Editing a minibinder against a cyclophilin-like fold protein

The starting design is a helical minibinder of 74 residues, set against a cyclophilin-like fold protein from Actinomycetes. Structures and changes in binding are all predictions, and none has been measured.

Target sequence: MRKRFLRAVTAAVLMSLAACTTSRDAPTIAQTTAPPTPARTAVPAATATPTMTRTPMADTRLRFSTGDAGMVVRLNDSPTSRDLVSRLPLTLTFEDFAGREKISYLPERLTRDGSPGSAPGNGSLIYYVPWGNIGFFYDADGGYDDNLVTLGTVESGLEHIDRFEGRVTVAVIH

Starting design: MISAEEARRRALEFLKKKGKKFLSKKTREKYFSEITKMSDEDVQELAEFMEEAAEISDYSAIKALSMFIKEANQ

Structure prediction before any mutation:
Amino acid sequence: MRKRFLRAVTAAVLMSLAACTTSRDAPTIAQTTAPPTPARTAVPAATATPTMTRTPMADTRLRFSTGDAGMVVRLNDSPTSRDLVSRLPLTLTFEDFAGREKISYLPERLTRDGSPGSAPGNGSLIYYVPWGNIGFFYDADGGYDDNLVTLGTVESGLEHIDRFEGRVTVAVIH
Amino acid sequence: MISAEEARRRALEFLKKKGKKFLSKKTREKYFSEITKMSDEDVQELAEFMEEAAEISDYSAIKALSMFIKEANQ
Repeated sequence: MRKRFLRAVTAAVLMSLAACTTSRDAPTIAQTTAPPTPARTAVPAATATPTMTRTPMADTRLRFSTGDAGMVVRLNDSPTSRDLVSRLPLTLTFEDFAGREKISYLPERLTRDGSPGSAPGNGSLIYYVPWGNIGFFYDADGGYDDNLVTLGTVESGLEHIDRFEGRVTVAVIH
Repeated sequence: MISAEEARRRALEFLKKKGKKFLSKKTREKYFSEITKMSDEDVQELAEFMEEAAEISDYSAIKALSMFIKEANQ
């Protein structure tokens, strides 16, 4: 009864994971061309904000808010963190994963280009490339993963992490 | 492709060997129960999903397991 639903979800995720592999240089008999999903960031000039001043990313902070609880995150400087900032503000749905992190799947994937992998600690904000989610570790065990891109670190409010399930707003702090 | 018995065995073995690194004790016990009671068709689908995700990493395989159980319980 749920077989079609589970297969559809499973297939969608596997197709996304396969699209992340780089196989241009491999013999291609078992592969179709797998172009990356185009980043549709070309927007008509009507959405440009001409007064944008480049802020050093070391000073850029985000607020994640749910109800009366908030976390403040200090971002690092990477292509992936810059891409996240360009999408804000967002309203996202967070859920617990594994009893160790709170995650949200983004509506659109972030660019990976040039961003290193990491071994996140407690309070790390991460982006996991294959699944397109951001998340907060609150009980990390320190494993390195090339596909875990650290975006920043929680500066305050991590004690509220248990409240971060459901609707969360994310915005740059000015 | 693999029998349901073998699929269930592999999923439980992965959870036992790798789960402690990525999952809290409470979550491991929950997932152990879920896999044990899972239908034959569902556990075969789960094992396939986890094996595909494991080609990326053990962490990805744990995410596959978590997502599968969540969707199965809706």

The binder's fourth helix lies across target Phe97, Tyr128 and Trp131. It and the third helix also meet the target's N-terminal helix, while the stretch joining the first two binder helices runs past target Ala98 and Arg100. Every edit is made in the binder, on the running best, which begins as the starting design.

1. Binder Glu45 rests on target Arg7 and hydrogen-bonds to its backbone, Ser60 meets target Tyr128 and bonds to Trp131, and Glu71 lies on target Phe5 and Val9. Is the design with p.Glu45Thr, p.Ser60Ala and p.Glu71Asn a stronger binder? No, it is predicted to be weaker, and its placement is uncertain. Losing the serine hydroxyl may matter, as may shortening both glutamates.

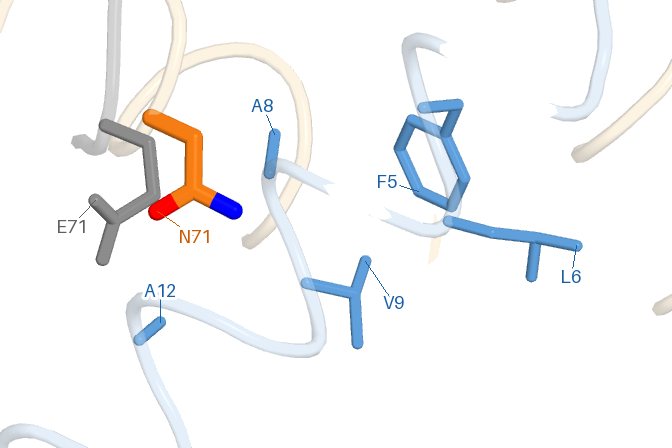
The edit p.Glu71Asn near target Phe5 and Val9, with the old side chain gray, the new one orange and target residues blue. Only one of the repeated predictions is pictured each time, with dashes for its possible hydrogen bonds; the discussion ignores those that don't recur across predictions.

2. Binder Lys63 lies against target Phe97, Tyr128 and Trp131 and hydrogen-bonds to Asn133, while Lys70 forms a salt bridge with target Glu95. What do p.Lys63Arg and p.Lys70Arg do to affinity? They reduce predicted affinity, and no reliable binding mode emerges. Both keep the positive charge, so arginine's broader tip may fit poorly at one site, though the pair cannot show which.

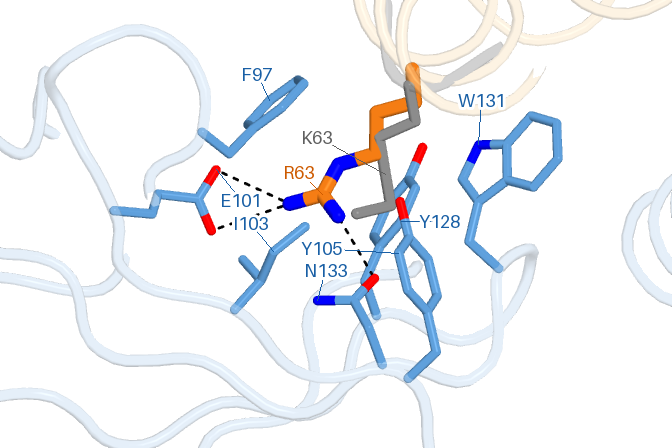
The edit p.Lys63Arg among target Phe97, Tyr128, Trp131 and Asn133.

3. Binder Tyr59 nestles among target Phe97, Tyr128 and Leu148 and hydrogen-bonds to Glu101, beside the aromatic patch that binder Lys63 covers. Do p.Tyr59Asp and p.Lys63Leu do anything to binding? Yes, they weaken it in the model, leaving the pose in doubt. Aspartate would bring negative charge near target Glu101, and leucine cannot bond to target Asn133, so either could be responsible.

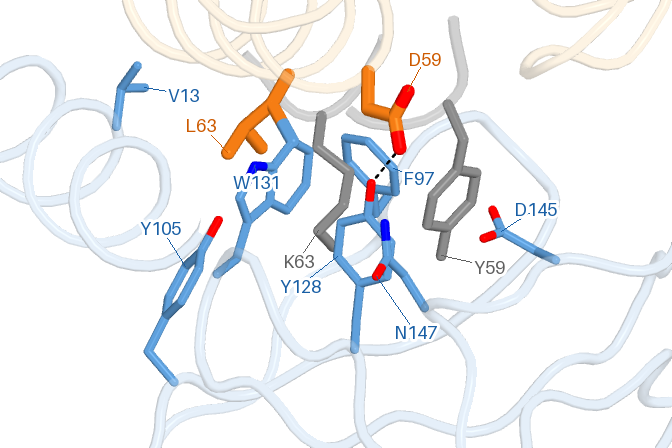
The edits p.Tyr59Asp and p.Lys63Leu near target Phe97, Tyr128 and Trp131.

4. Binder Lys70 pairs with target Glu95, and Glu71 leans on target Phe5 and Val9. Does the design with p.Lys70Glu and p.Glu71Tyr outperform the running best? No, it is computed to underperform, with no dependable fit. Turning an attractive charge pair into a repulsive one is a plausible cause, although the tyrosine may contribute.

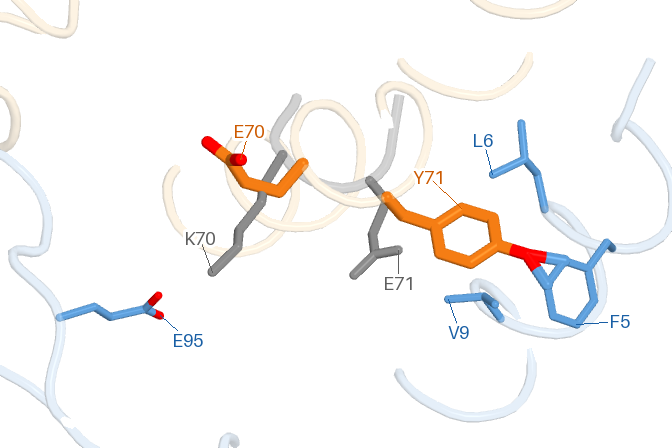
The edits p.Lys70Glu and p.Glu71Tyr beside target Glu95, Phe5 and Val9.

5. Binder Leu23, in the loop after the first helix, touches target Ala98, and Phe68, in the fourth helix, touches target Leu6. How do p.Leu23Ala and p.Phe68Tyr alter recognition of the target? Predicted recognition improves greatly, and this becomes the running best. The Ala23 backbone hydrogen-bonds to target Arg100, and Tyr68 lies on target Phe5. Binder Lys20 gains a salt bridge to target Asp141, and binder Lys21 and Phe22 reach target Gly143. Binder Phe22 gives up its bond to Arg100, and binder Ile62 leaves target Phe97. A smaller side chain may let the loop settle, but the tyrosine could share the credit.

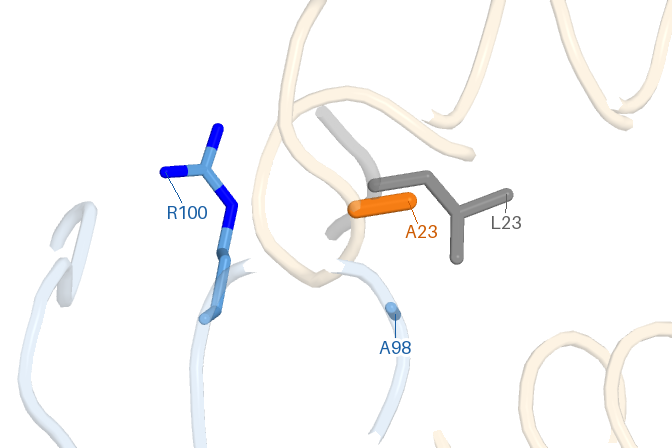
The edit p.Leu23Ala beside target Ala98 and Arg100.

6. Binder Lys20 bonds through its backbone to target Arg100 and pairs with target Asp141, Asp42 pairs with target Arg2, and Glu71 touches target Phe5. Should p.Lys20Glu, p.Asp42Trp and p.Glu71Ala be kept or tossed? Tossed, as modelled binding worsens. Glu20 retains the backbone bond, Trp42 finds target Leu6, and Ala71 only grazes target Arg2. Both salt bridges disappear, along with contact at target Gly143, which probably outweighs a new pairing of binder Glu41 with target Lys3.

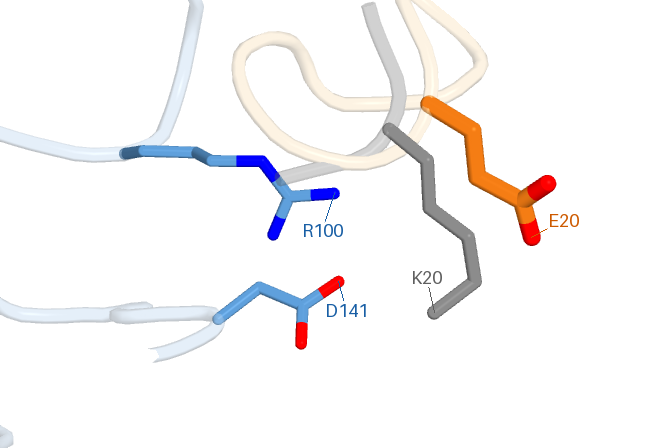
The edit p.Lys20Glu near target Arg100 and Asp141.

7. Binder Ser24 shares a backbone hydrogen bond with target Ala98 and touches Gly99, while Thr27, in the second helix, rests on the same alanine and bonds to its backbone. Is the design with p.Ser24Thr and p.Thr27Ser a stronger binder? Yes, it is predicted to be far stronger and takes over as the running best. Thr24 keeps the old contacts and adds target Arg100, and Ser27 bonds to the backbones of both Ala98 and Gly99. Binder Lys21 shifts from target Gly143 to Gly142, and binder Lys20 loses its salt bridge. Moving a methyl group between the two sites seems to suit this target loop while preserving both hydroxyls.

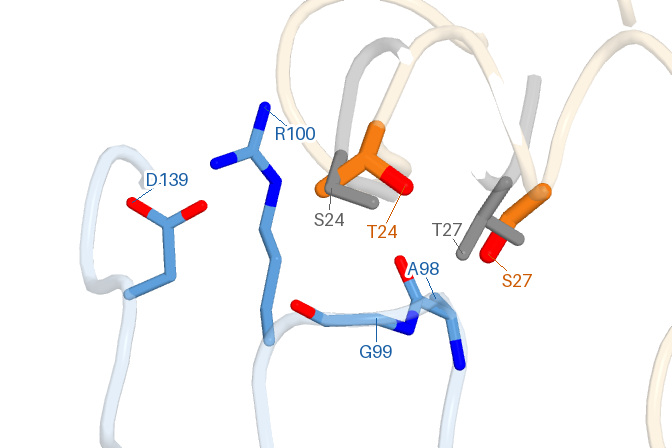
The edits p.Ser24Thr and p.Thr27Ser along target Ala98, Gly99 and Arg100.

8. Binder Glu48 and Glu55, both in the third helix, have no lasting contact with the target. What do p.Glu48Ile and p.Glu55Asp do to affinity? They sharply reduce predicted affinity. Neither new residue engages the target. Binder Phe49 trades target Leu14 for Val9, and binder Ala23 and Glu45 lose contacts. Isoleucine and aspartate favor helices less than glutamate does, so the effect may be indirect.

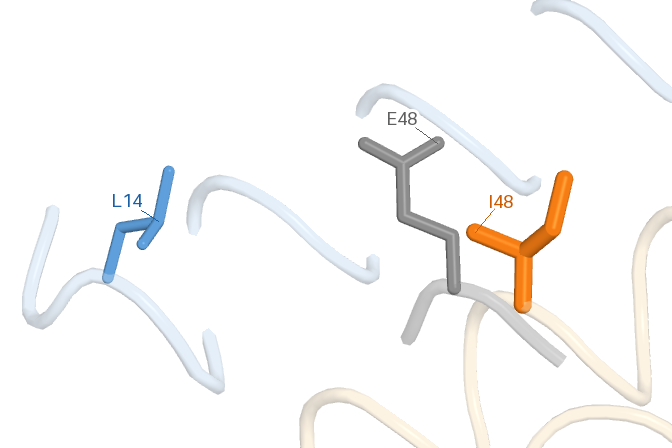
The edit p.Glu48Ile near target Leu14.

9. In the same helix, binder Glu45 lies against target Arg7, and Ala53 just brushes target Leu17. Do p.Glu45Gly and p.Ala53Gly do anything to binding? Yes, they weaken computed binding severely, and the model cannot place the binder with assurance. Two flexible glycines probably loosen the helix, besides removing an acid from a basic part of the target.

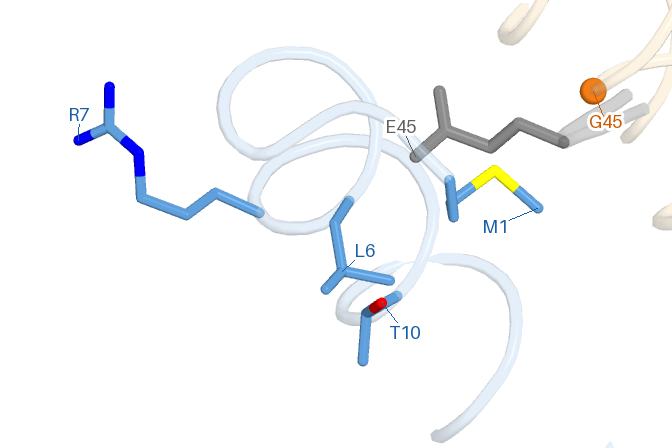
The edit p.Glu45Gly near target Leu6, Arg7 and Thr10.

10. Binder Glu55 stays clear of the target, and the C-terminal Gln74 skims target Arg2. Does the design with p.Glu55Tyr and p.Gln74Arg outperform the running best? No, its predicted binding falls far short. Neither new side chain finds a steady partner, and binder Lys21, Ala23 and Glu45 each lose a contact. The local contacts do not explain so large a drop.

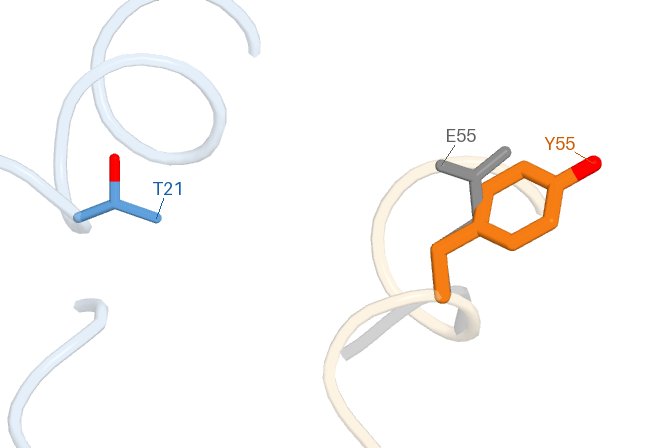
The edit p.Glu55Tyr near target Thr21.

11. Binder Glu41 forms a salt bridge with target Lys3, and Glu45 rests on target Arg7. How do p.Glu41Gln and p.Glu45Asp alter recognition? Predicted recognition is about the same, and the running best stands. Gln41 makes only glancing contact with Lys3 and Arg7, while Asp45 forms a salt bridge with Arg7. Binder Lys21 also loses its bond to target Gly142. One charge pair may simply make up for the other.

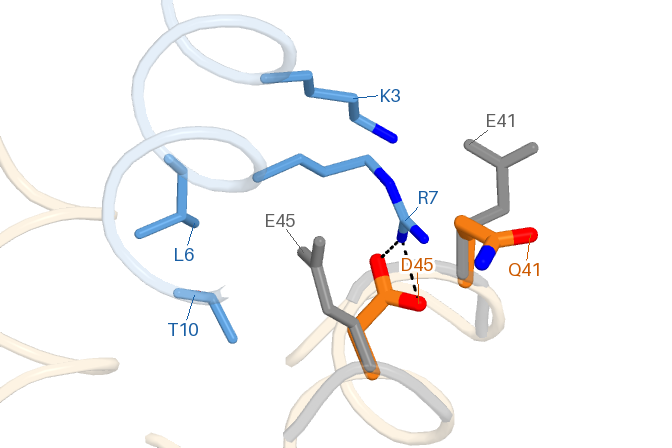
The edits p.Glu41Gln and p.Glu45Asp facing target Lys3 and Arg7.

12. Binder Glu45 meets target Arg7, and Ile62, in the fourth helix, meets target Phe97. Are p.Glu45Leu and p.Ile62Trp worth keeping? No, modelled binding worsens greatly, and the arrangement is unresolved. Leucine offers arginine no complementary charge, and tryptophan may be too large for the space beside Phe97.

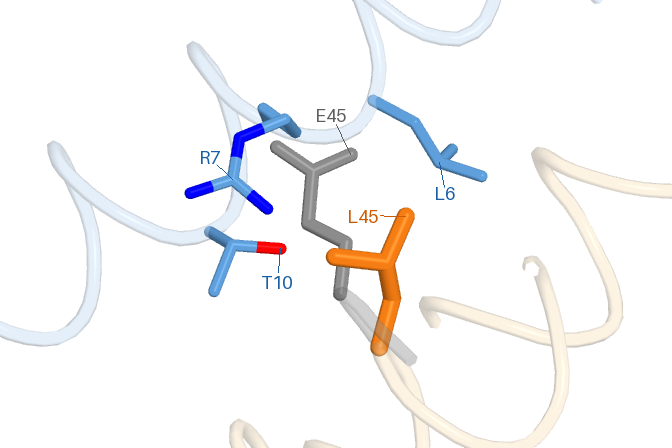
The edit p.Glu45Leu near target Leu6, Arg7 and Thr10.

13. Binder Tyr59 sits among target Phe97, Tyr128 and Leu148 while bonding to Glu101, and Tyr68 now touches target Leu6. Is the design with p.Tyr59Trp and p.Tyr68Ile a stronger binder? No, it is expected to be much weaker, and its pose cannot be trusted. Tryptophan adds bulk and lacks the hydroxyl, while isoleucine removes a ring from beside the target's N-terminal helix. Either could spoil the fit.

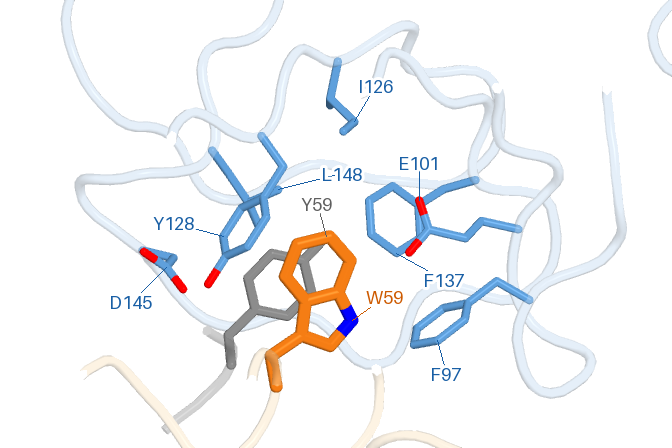
The edit p.Tyr59Trp among target Phe97, Glu101, Tyr128 and Leu148.

14. Binder Ala23 touches target Ala98, and Ala64 sits against target Trp131. What do p.Ala23Arg and p.Ala64Leu do to affinity? Predicted affinity drops steeply, with no convincing complex. Both edits put large side chains where a methyl group already reaches the target, so crowding is likely. The arginine would also be near positively charged target Arg100.

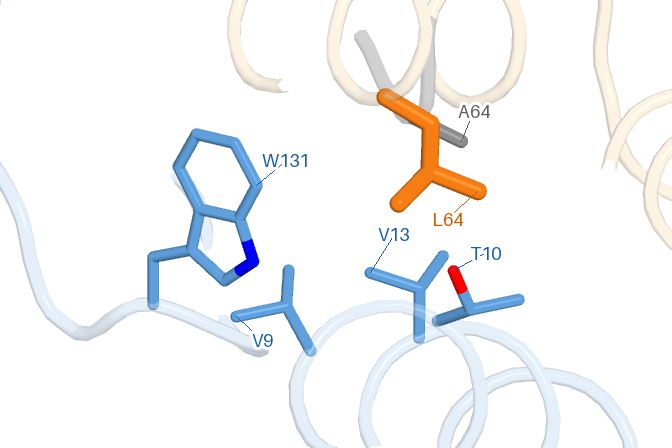
The edit p.Ala64Leu near target Val9, Val13 and Trp131.

15. Binder Glu45 lies on target Arg7, and Lys63 stretches over target Phe97, Tyr128 and Trp131 to reach Asn133. Do p.Glu45Trp and p.Lys63Ser do anything to binding? Yes, they weaken it greatly in the prediction, and the binder's position becomes unclear. Serine is probably too short to span the aromatic patch, and tryptophan replaces an acid with uncharged bulk.

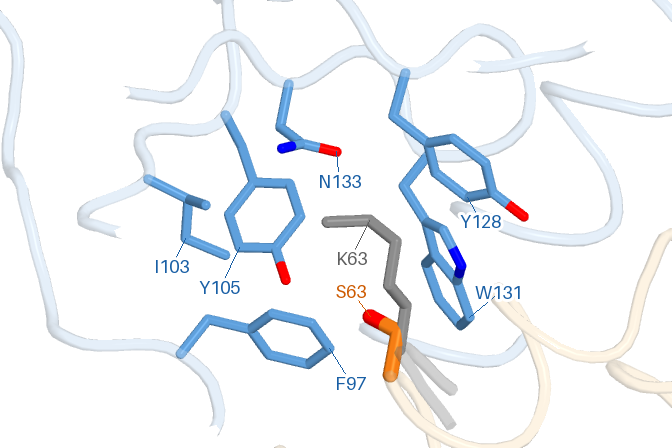
The edit p.Lys63Ser near target Phe97, Tyr128, Trp131 and Asn133.

16. Binder Ser57, just before the fourth helix, hydrogen-bonds to target Tyr128, Tyr59 bonds to target Glu101, and Glu71 touches target Val9. Does the design with p.Ser57Ala, p.Tyr59Phe and p.Glu71Pro outperform the running best? No, it is computed to do far worse, without a credible pose. Two bonding hydroxyls vanish and proline may disrupt the helix end, so no single cause stands out.

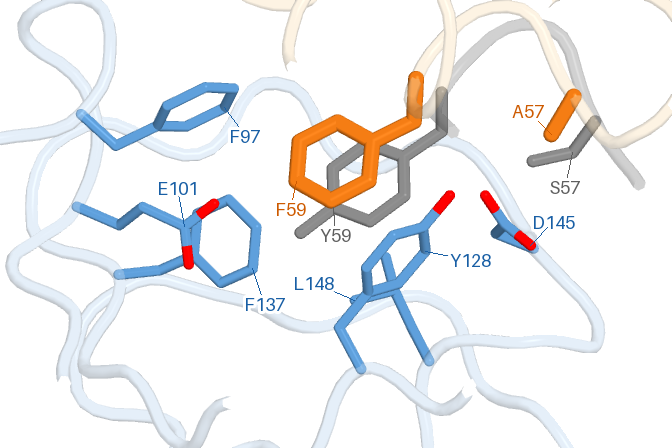
The edits p.Ser57Ala and p.Tyr59Phe near target Glu101, Tyr128 and Asp145.

17. Binder Glu45 contacts target Arg7, Ser57 bonds to target Tyr128, and Gln74 lightly touches target Arg2. How do p.Glu45Asp, p.Ser57Tyr and p.Gln74Glu alter recognition? Predicted recognition worsens markedly, and the placement is unreliable. Asp45 is tolerated in design 11, so suspicion falls on the other edits, especially a large ring in place of the small serine.

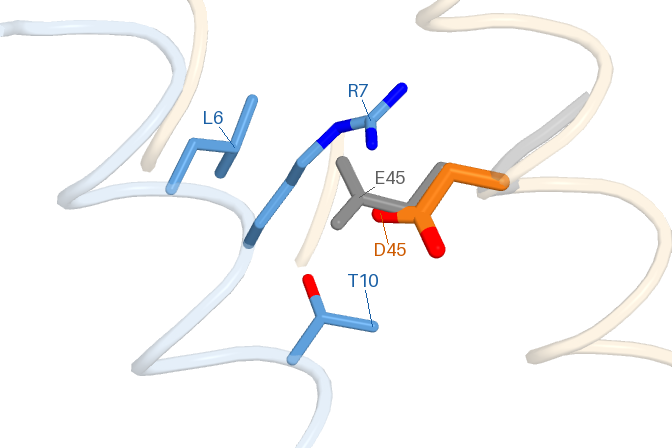
The edit p.Glu45Asp near target Leu6, Arg7 and Thr10, with the variant laid onto the earlier design's pose.

18. Binder Phe22 makes faint contact with target Ala98, Arg100 and Gly142. Binder Lys63 covers the aromatic patch and bonds to target Asn133, and the Ala72 backbone bonds to target Arg2. Should p.Phe22Trp, p.Lys63Arg and p.Ala72Leu be kept or tossed? Kept, since predicted binding improves, giving a new running best. Trp22 settles against target Phe137, Gly143, Tyr144 and Leu148. Arg63 leaves target Tyr128 but holds Phe97, Trp131 and Asn133 and adds a hydrogen bond to Tyr105. Leu72 scarcely reaches target Met1, and the backbones of binder Lys21 and Ala23 now bond to target Arg100. The larger ring and added bonds plausibly explain the gain. Arg63 also appears in the weaker design 2, so that loss may stem from Arg70 or from the different background.

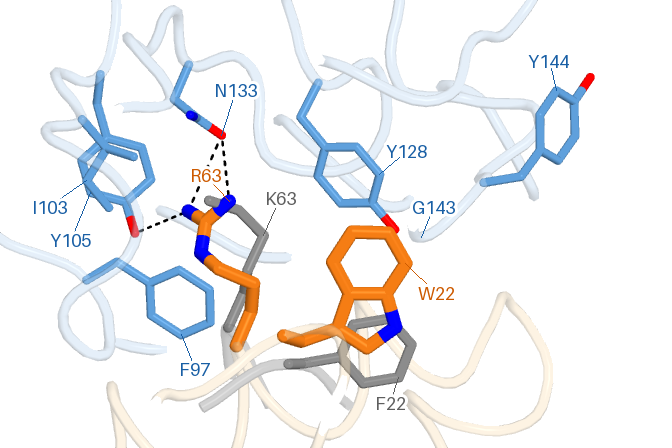
The edits p.Phe22Trp and p.Lys63Arg with target Phe97, Tyr105, Asn133, Gly143 and Tyr144.

Design 18 is the best overall, with a confidently modelled interface and far better predicted binding than the start. It carries p.Phe22Trp, p.Leu23Ala, p.Ser24Thr, p.Thr27Ser, p.Lys63Arg, p.Phe68Tyr and p.Ala72Leu.

Final design: MISAEEARRRALEFLKKKGKKWATKKSREKYFSEITKMSDEDVQELAEFMEEAAEISDYSAIRALSMYIKELNQ

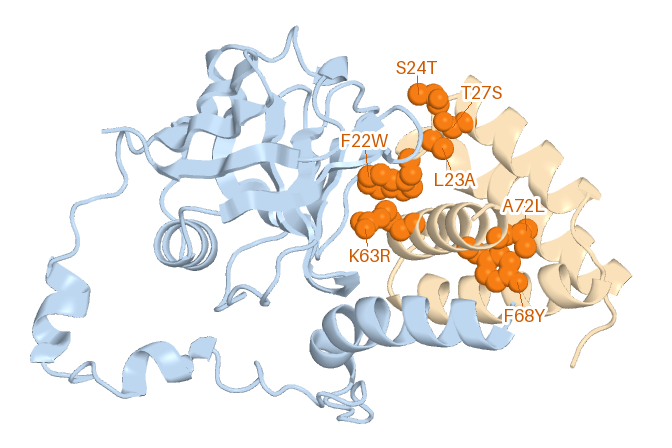
The whole final complex, with the target pale blue, the binder pale orange and the side chains that differ from the start as orange spheres.

What does this target want from a binder? Since the edits come in groups, each preference is an inference. Along target Ala98 to Arg100, the predictions favor close backbone hydrogen bonding, with a small residue at binder position 23, threonine at 24 and serine at 27. Tryptophan at 22 extends that contact toward target Phe137 and Tyr144.

At the target's aromatic patch, they favor small hydroxyl side chains at binder 57 and 60, tyrosine at 59, isoleucine at 62, alanine at 64 and a long, positive hydrogen-bond donor at 63. Lysine at 70 complements target Glu95. Against the target's N-terminal helix, the favored design has aromatic rings at binder 49 and 68 and an acid at 45.

The predictions argue against added bulk at binder 23, 57, 62 and 64, against removing bonding hydroxyls or reversing paired charges, and against glycine or proline in the contacting helices. Even binder Glu48 and Glu55, which make no steady target contact, appear best left alone.